# Designing an antibody against fowlpox virus FPV093

The target is FPV093, a probable FAD-linked sulfhydryl oxidase from Fowlpox virus.

Target sequence: MDPRYWGSSFWIVIFIIITKFKHDIETCKRHLYNICKALPCAECKDHALQAIQKNNIMSSNDINYIYFFFISLYNNLVFNPERCIDIKKVKKLI

Starting antibody Fv, numbered sequentially along each chain: VH: QITLKESGPTLVKPTQTLTLTCTFSGFSLSAEGQIVSWIRQPPGKALEWLASILSGDFKTYNPSLKSRLTVTKDTSKNQVVLTMTNMDPVDTATYYCARVKDMYFDYWGQGTLVTVSS VL: DIQMTQSPSSLSTSVGDRVTITCRASQDIFSDLAWYQQKPGKAPKLLIYDATTLQSGVASRFSGSGSGTDFTFTISSLQPEDVATYFCQQSRIFPFTFGQGTKLEIK

Folding the sequences together gives this model.
């Protein structure tokens, strides 16, 4: 499998969670937070969790803002692979 | 009433750095859920999204231009600043700032034409 | 990146006519599509979002339809003030991408 499809899988999971839980925002946020905790790159995980805190995502009730934030995070992770100290490990998880 | 206005130089030489300021009113980037974006339109061509900045100072960039773009904000002045390095004649365009609402651009500035030439 | 292809590239028609413009996405964008009007020398104005929802303050002669990859923008009865270029935009994934536009003129 082309390692680039790992990035597409992260985005697909974000979209599925937001779509399925758009009417249960607290559950939606918890699932998205847990996906970020499970990122295989420690630097990527720490960056994602810090960004969630700085942007008050867990206290937000605006599903469109939450969606914008997480696809922006995806864009930053996938198109800035130099931030991940072990890009080969991230690519293998797909 | 929500308004945005772009300001900065209208003529830039190749290799120089462009700095544009978006000044807006009627909303604040200190409020949760607020997002401002930069979009450009080369003469006679499609609009191109450049970057967005969120109220929590989170940023995202068009991957094709990411190495050349920086966006920052000054919430106290209701300003967002775009910096684009190493300008080239192909970067000649009208540059817009716009507010994002529900993943769409609901309010736009009037735009500023930036010409890159010797 | 998702390519947005508009058709036609230009259109010349009469006041009172029905106008139809199409937009096709290179992959499924569900209903994550907007339509903008841009008059000469002006910034774009949002007309329709989520493929079918009319923005507040926009005339009811404007409408949108479609989902998936094929979308249609309609002006039910063309007015003189509708002379403009019309763009679609997908908001499904980054980078946000726009159609190349349809220039609408009156005969």
């Amino acid at each position: 499998m082309d390692p680039r499809y790992w990035g597409s899988s992260f985005w697909i999971v974000i979209f599925i969670i937001i779509t399925k839980f758009k009417h249960d925002i607290e559950t939606c946020k918890r699932h998205l937070y847990n996906i970020c905790k499970a990122l295989p790159c420690a630097e990527c995980k720490d960056h994602a969790l810090q960004a969630i805190q700085k942007n008050n995502i867990m206290s937000s009730n605006d599903i469109n803002y939450i969606y914008f934030f997480f696809i922006s995070l995806y864009n930053n992770l996938v198109f800035n692979p130099e931030r991940c100290i072990d890009i080969k490990k991230v690519k293998k998880l797909i | 009433q929500i308004t945005l206005k772009e300001s900065g130089p209208t003529l830039v030489k190749p290799t120089q750095t462009l700095t544009l300021t978006c000044t807006f009113s009627g909303f604040s980037l200190s409020a949760e859920g607020q997002i401002v974006s930069w979009i450009r339109q080369p003469p006679g061509k499609a609009l191109e999204w450049l970057a967005s900045i969120l109220s929590g100072d989170f940023k995202t960039y068009n991957p094709s231009l990411k190495s050349r773009l920086t966006v920052t904000k000054d919430t106290s002045k209701n300003q967002v600043v775009l910096t684009m390095t190493n300008m080239d004649p192909v970067d000649t365009a009208t540059y817009y700032c716009a507010r994002v609402k529900d993943m769409y651009f609901d309010y736009w500035g009037q735009g500023t034409l930036v010409t890159v030439s010797s | 990146d998702i390519q947005m292809t508009q058709s036609p590239s230009s259109l010349s028609t009469s006041v009172g006519d029905r106008v139809t413009i199409t937009c096709r996405a290179s992959q499924d964008i569900f209903s994550d599509l907007a339509w903008y009007q841009q008059k000469p020398g002006k910034a774009p104005k949002l007309l329709i979002y989520d493929a079918t929802t009319l923005q507040s303050g926009v005339a009811s002669r404007f409408s949108g339809s479609g989902s998936g990859t094929d979308f249609t923008f309609t002006i039910s009865s063309l007015q003189p003030e509708d002379v403009a270029t019309y763009f679609c935009q997908q908001s499904r994934i980054f980078p946000f991408t726009f159609g190349q536009g349809t220039k609408l003129e009156i005969k």

All structures and outcomes here come from a structural model, so they are plausible predictions that no experiment has checked.

## Light-chain CDR3 and heavy-chain CDR1

The first design combines heavy-chain E32A with light-chain I93A, and its predicted affinity is lower than that of the starting antibody. Light-chain I93 originally rests against target W11, while heavy-chain E32 has no consistent partner. With both alanines, the antibody cannot be placed reliably. Lost hydrophobic cover for target W11 is a possible cause, but the two mutations are not separated.

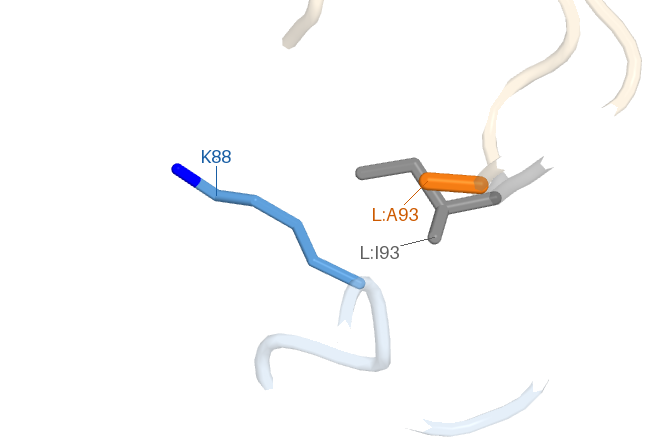
Light-chain I93A near target K88, with the old binder overlaid on the new pose, the old side chain gray, the new one orange and the target blue. Only one of the repeated predictions is pictured each time, with dashes for its possible hydrogen bonds; the text goes by what most predictions agree on, which may be fewer bonds.

Heavy-chain G33N with light-chain R92E leaves predicted affinity about the same. Where glycine only grazed target D62 and Y65, asparagine packs against both and hydrogen-bonds to target S60. The glutamate gives up arginine's contacts with target W11 and F15 and forms salt bridges to target K88 and K91, but sits near the negative target D86. These gains and costs may cancel, and neither mutation is kept.

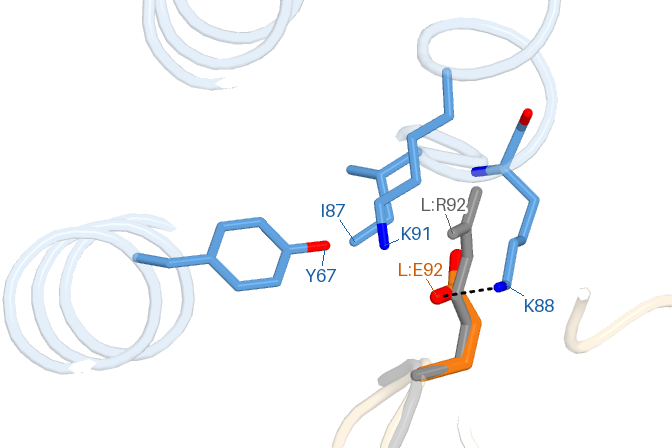
Light-chain R92E with target Y67, I87, K88 and K91, the old binder overlaid on the new pose.

Light-chain I93Y is level with the start by the score. Isoleucine's contact with target W11 disappears, and the tyrosine finds no lasting partner. Changes elsewhere, including a new salt bridge from heavy-chain D57 to target K54, may compensate.

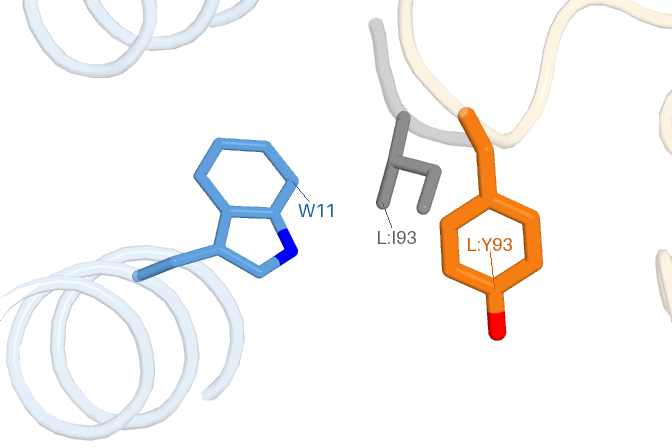
Light-chain I93Y beside target W11.

With light-chain R92K, predicted affinity hardly moves. Lysine keeps the positive charge but lacks arginine's flat guanidinium group, which suits aromatic neighbors. It leaves target W11 and F15 for a salt bridge with target D2, apparently an even trade.

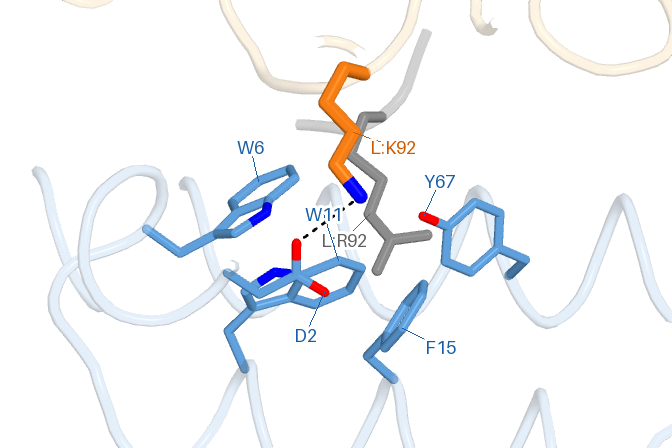
Light-chain R92K with target D2, W6, W11, F15 and Y67.

Heavy-chain I35D makes predicted affinity far lower. Isoleucine lies against the rings of target Y65 and F68, whereas the aspartate design has no dependable binding pose. Burying a charge against these rings probably costs water contacts that nothing replaces. The starting antibody remains the running best.

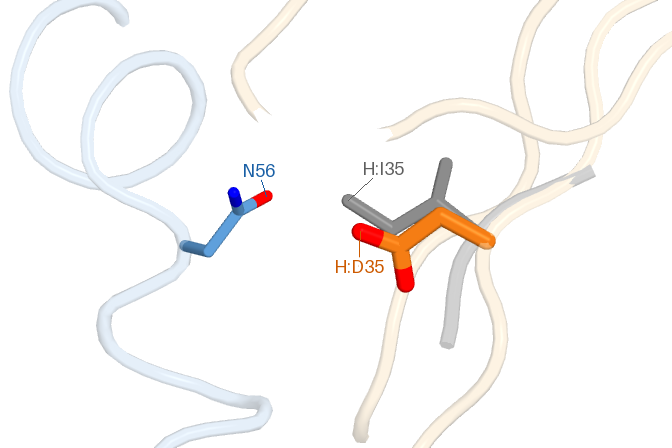
Heavy-chain I35D with target N56, the old binder overlaid on the new pose.

## Around target Y67, F68 and I71

Heavy-chain M103L with light-chain D32Y is far superior by the score, and becomes the running best. Leucine keeps methionine's contacts with target Y67 and F68 while exchanging target I71 for N64. The aspartate had no regular partner, but tyrosine reaches target F15 and Y67, and light-chain F30 now meets target F15 too. An extended aromatic cluster is an appealing explanation, although the gain belongs to the pair.

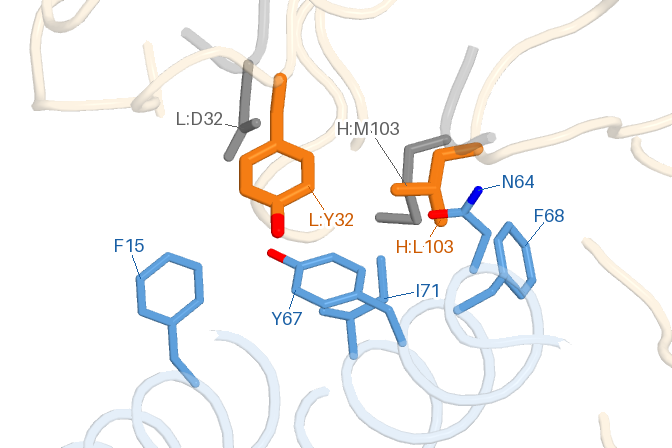
Heavy-chain M103L and light-chain D32Y with target F15, N64, Y67, F68 and I71.

Adding heavy-chain L103G and light-chain F94L gives a much lower predicted affinity. Before the change, heavy-chain L103 covers target N64, Y67 and F68, and light-chain F94 spans target F68, I71, S72 and N75. Both side chains shrink, the first to nothing, and the resulting pose is too uncertain to read contacts from.

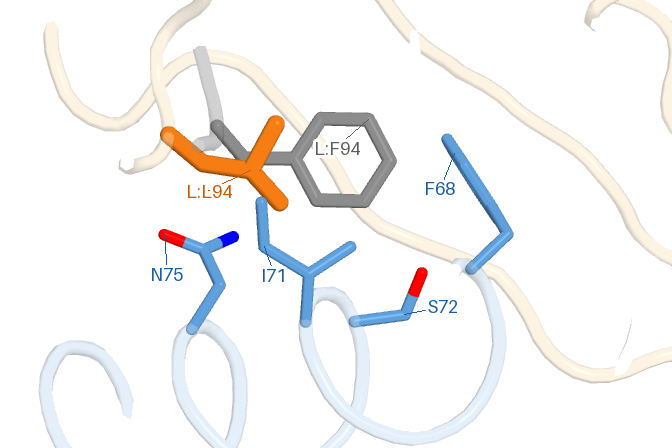
Light-chain F94L, from the paired design, with target F68, I71, S72 and N75.

Light-chain F94L alone yields higher predicted affinity and is carried forward. Leucine lets go of target F68 but still meets target I71, S72 and N75. The contacts do not explain the gain, though the smaller side chain may fit the helix more comfortably. This result points to heavy-chain L103G as the likely problem in the previous design, through lost packing or a floppier loop.

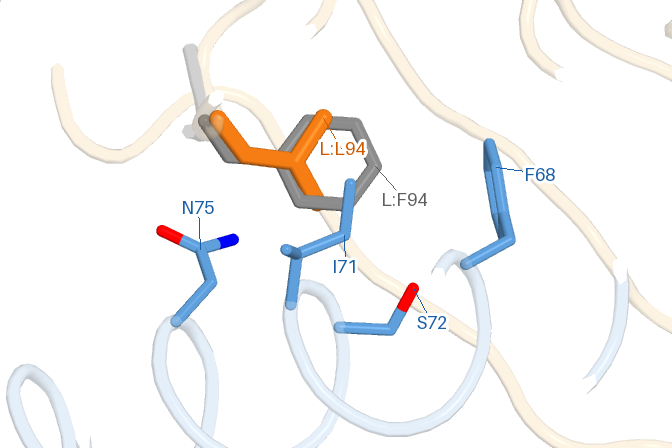
Light-chain F94L with target F68, I71, S72 and N75.

## The polar edge near target D62

Heavy-chain G33N/D102N ties with the running best by the score. Heavy-chain N33 again hydrogen-bonds to target S60 and lies against target D62 and Y65. Heavy-chain N102 removes a negative charge near target D62 and keeps the hydrogen bond to target N64, though it loses the packing there.

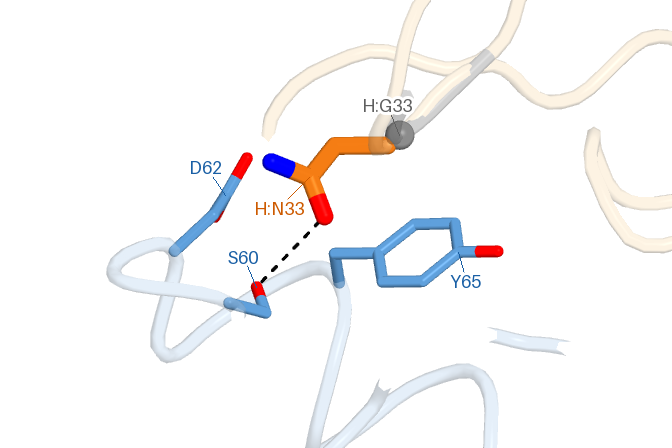
Heavy-chain G33N, from the paired design, with target S60, D62 and Y65.

On its own, heavy-chain G33N leaves predicted affinity essentially unchanged. It makes the same contacts, where glycine only brushed target Y65. A hydrogen bond here may simply replace one to water. Comparing the two designs suggests that heavy-chain D102N is close to neutral too, and neither mutation is adopted.

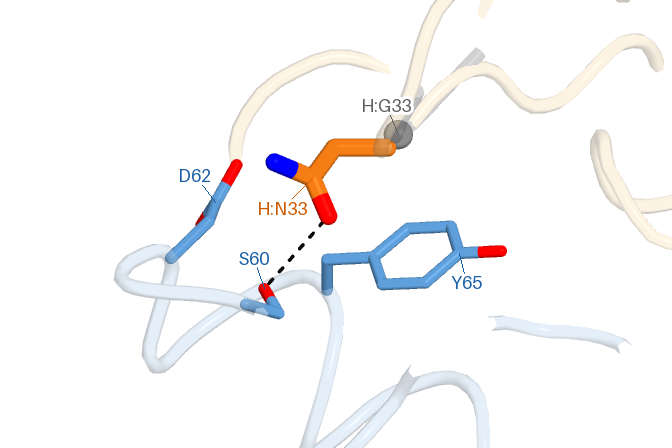
Heavy-chain G33N with target S60, D62 and Y65.

## The light chain along the target helices

Light-chain Y32M/L94I is far inferior by the score. Methionine still reaches target F15 and Y67, but has no ring to set against theirs. Isoleucine, which branches closer to the backbone than leucine, holds target I71 and loses S72 and N75. Hydrogen bonds from heavy-chain K59 and T60 to target N76 also vanish. Either mutation, or both, could be responsible.

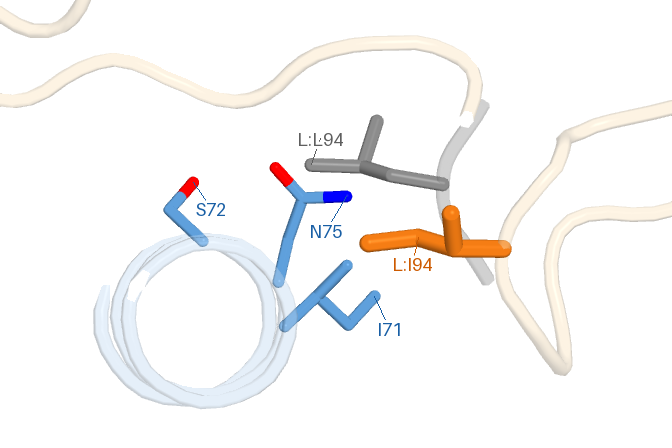
Light-chain L94I with target I71, S72 and N75.

Predicted affinity holds steady with light-chain F96V. Phenylalanine touches target F68 and I71, while the shorter valine makes no persistent contact. New hydrogen bonds from heavy-chain E32 and S55 to target S59 and Y65, respectively, may offset the loss, or the ring may contribute little. The running best keeps its phenylalanine.

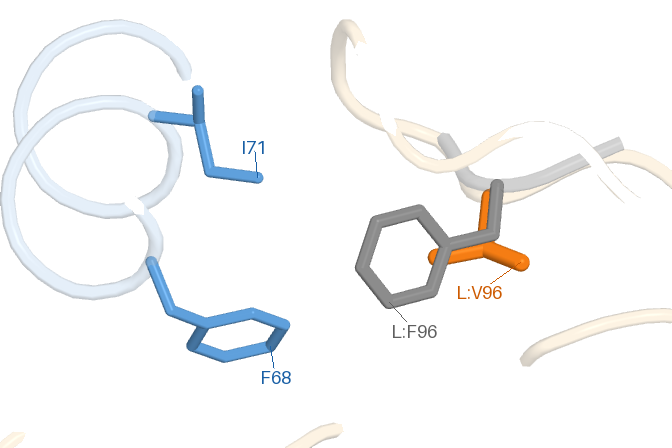
Light-chain F96V with target F68 and I71.

## Heavy-chain CDR2 and light-chain CDR1

When heavy-chain S52V joins light-chain Y32W, predicted affinity is far lower. The small serine sits against target F68 and the tyrosine against target F15 and Y67. Both replacements are bulkier, and no trustworthy pose emerges. Crowding is a reasonable guess, but it cannot be assigned to either site.

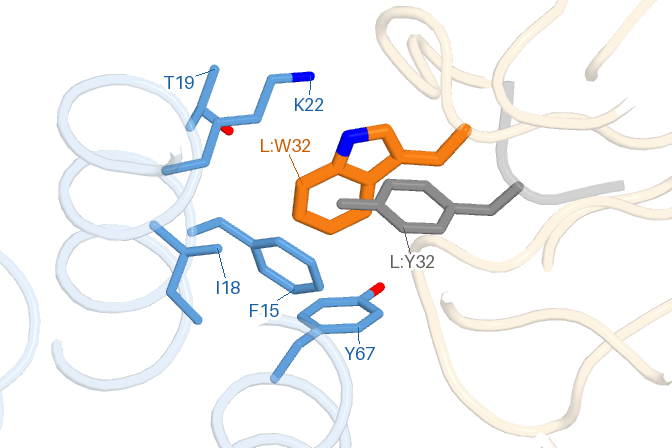
Light-chain Y32W with target F15, I18, T19, K22 and Y67.

Heavy-chain G56T is comparable to the running best by the score, and is not retained. Glycine hydrogen-bonds to target N55 through its backbone, while threonine both bonds to and packs against that residue. Meanwhile, heavy-chain I35, L54 and F58 lose contact with target Y65, F69 and A51, respectively, which may cancel the local gain.

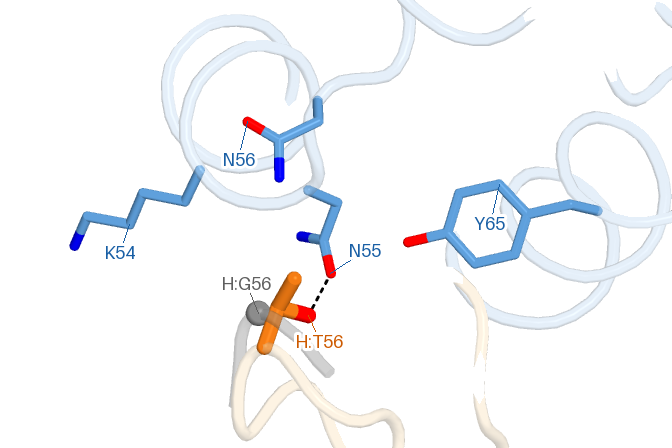
Heavy-chain G56T with target K54, N55, N56 and Y65.

## From target Y65 across to W11

Heavy-chain I35L with light-chain L94M proves far inferior by the score. Heavy-chain L35 keeps target F68 but loses Y65. Light-chain M94 retains target I71, S72 and N75 and adds F68, while heavy-chain D102 and L103 stop packing against target N64. Both mutations preserve hydrophobicity, so shape probably matters at one or both positions.

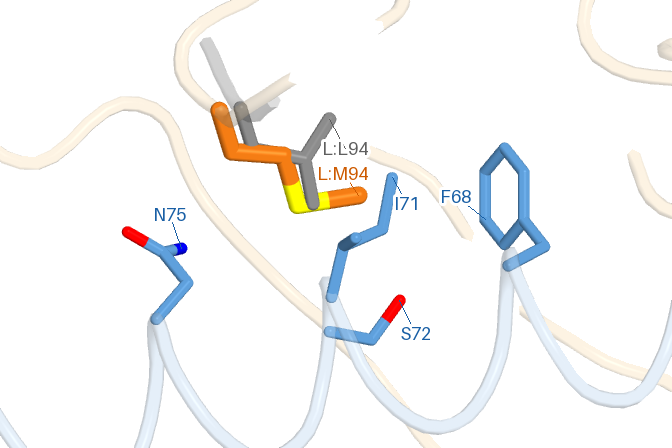
Light-chain L94M with target F68, I71, S72 and N75.

Light-chain R92Q/I93L has slightly higher predicted affinity and becomes the running best. Glutamine preserves the backbone hydrogen bond to target Y67 that arginine makes at this stage. Leucine keeps isoleucine's contact with target W11 and also reaches target Y74. The small gain could reflect that packing, the removed charge, or both.

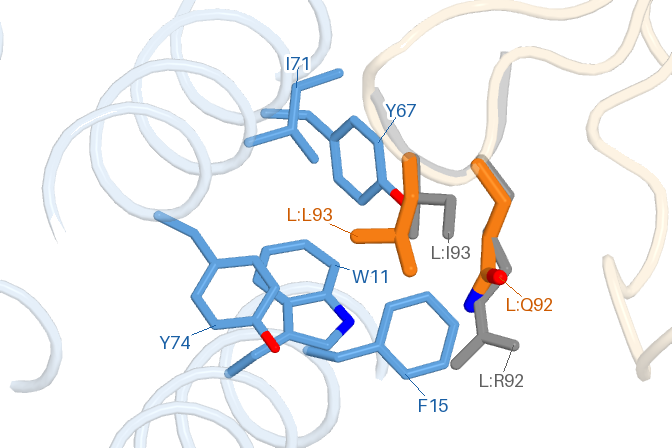
Light-chain R92Q/I93L with target W11, F15, Y67, I71 and Y74.

## The whole interface

The best design overall carries heavy-chain M103L and light-chain D32Y/R92Q/I93L/F94L. Its predicted affinity is far higher than that of the start, and its interface is modelled with confidence.

Final sequence: VH: QITLKESGPTLVKPTQTLTLTCTFSGFSLSAEGQIVSWIRQPPGKALEWLASILSGDFKTYNPSLKSRLTVTKDTSKNQVVLTMTNMDPVDTATYYCARVKDLYFDYWGQGTLVTVSS VL: DIQMTQSPSSLSTSVGDRVTITCRASQDIFSYLAWYQQKPGKAPKLLIYDATTLQSGVASRFSGSGSGTDFTFTISSLQPEDVATYFCQQSQLLPFTFGQGTKLEIK

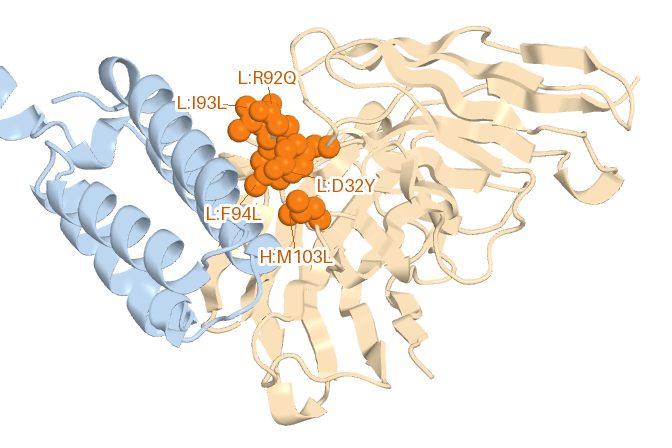
The final complex, with the target pale blue, the binder pale orange and the side chains that differ from the start as orange spheres.

The predictions favor closely fitted, mostly hydrophobic side chains along the target helix bearing Y65, Y67, F68 and I71. That means isoleucine at heavy-chain 35, leucine at heavy-chain 103 and leucine at light-chain 94, the only improvement isolated by a single mutation. Tyrosine at light-chain 32 suits target F15 and Y67, and leucine at light-chain 93 suits target W11 and Y74, though each arrives with a partner mutation. Heavy-chain L54 and F58 extend the packing, and heavy-chain residues 59 to 61 hydrogen-bond to target N75 and N76, but their importance is untested.

There appears to be more freedom at heavy-chain 33, 56 and 102 and light-chain 92 and 96, and extra polar contacts at the edge bring no clear predicted benefit. The predictions argue against aspartate at heavy-chain 35 and glycine at heavy-chain 103. On the weaker evidence of paired mutations, they also discourage reshaping the favored side chains at heavy-chain 35 and 52 or light-chain 32 and 94, even with replacements of similar size or chemistry.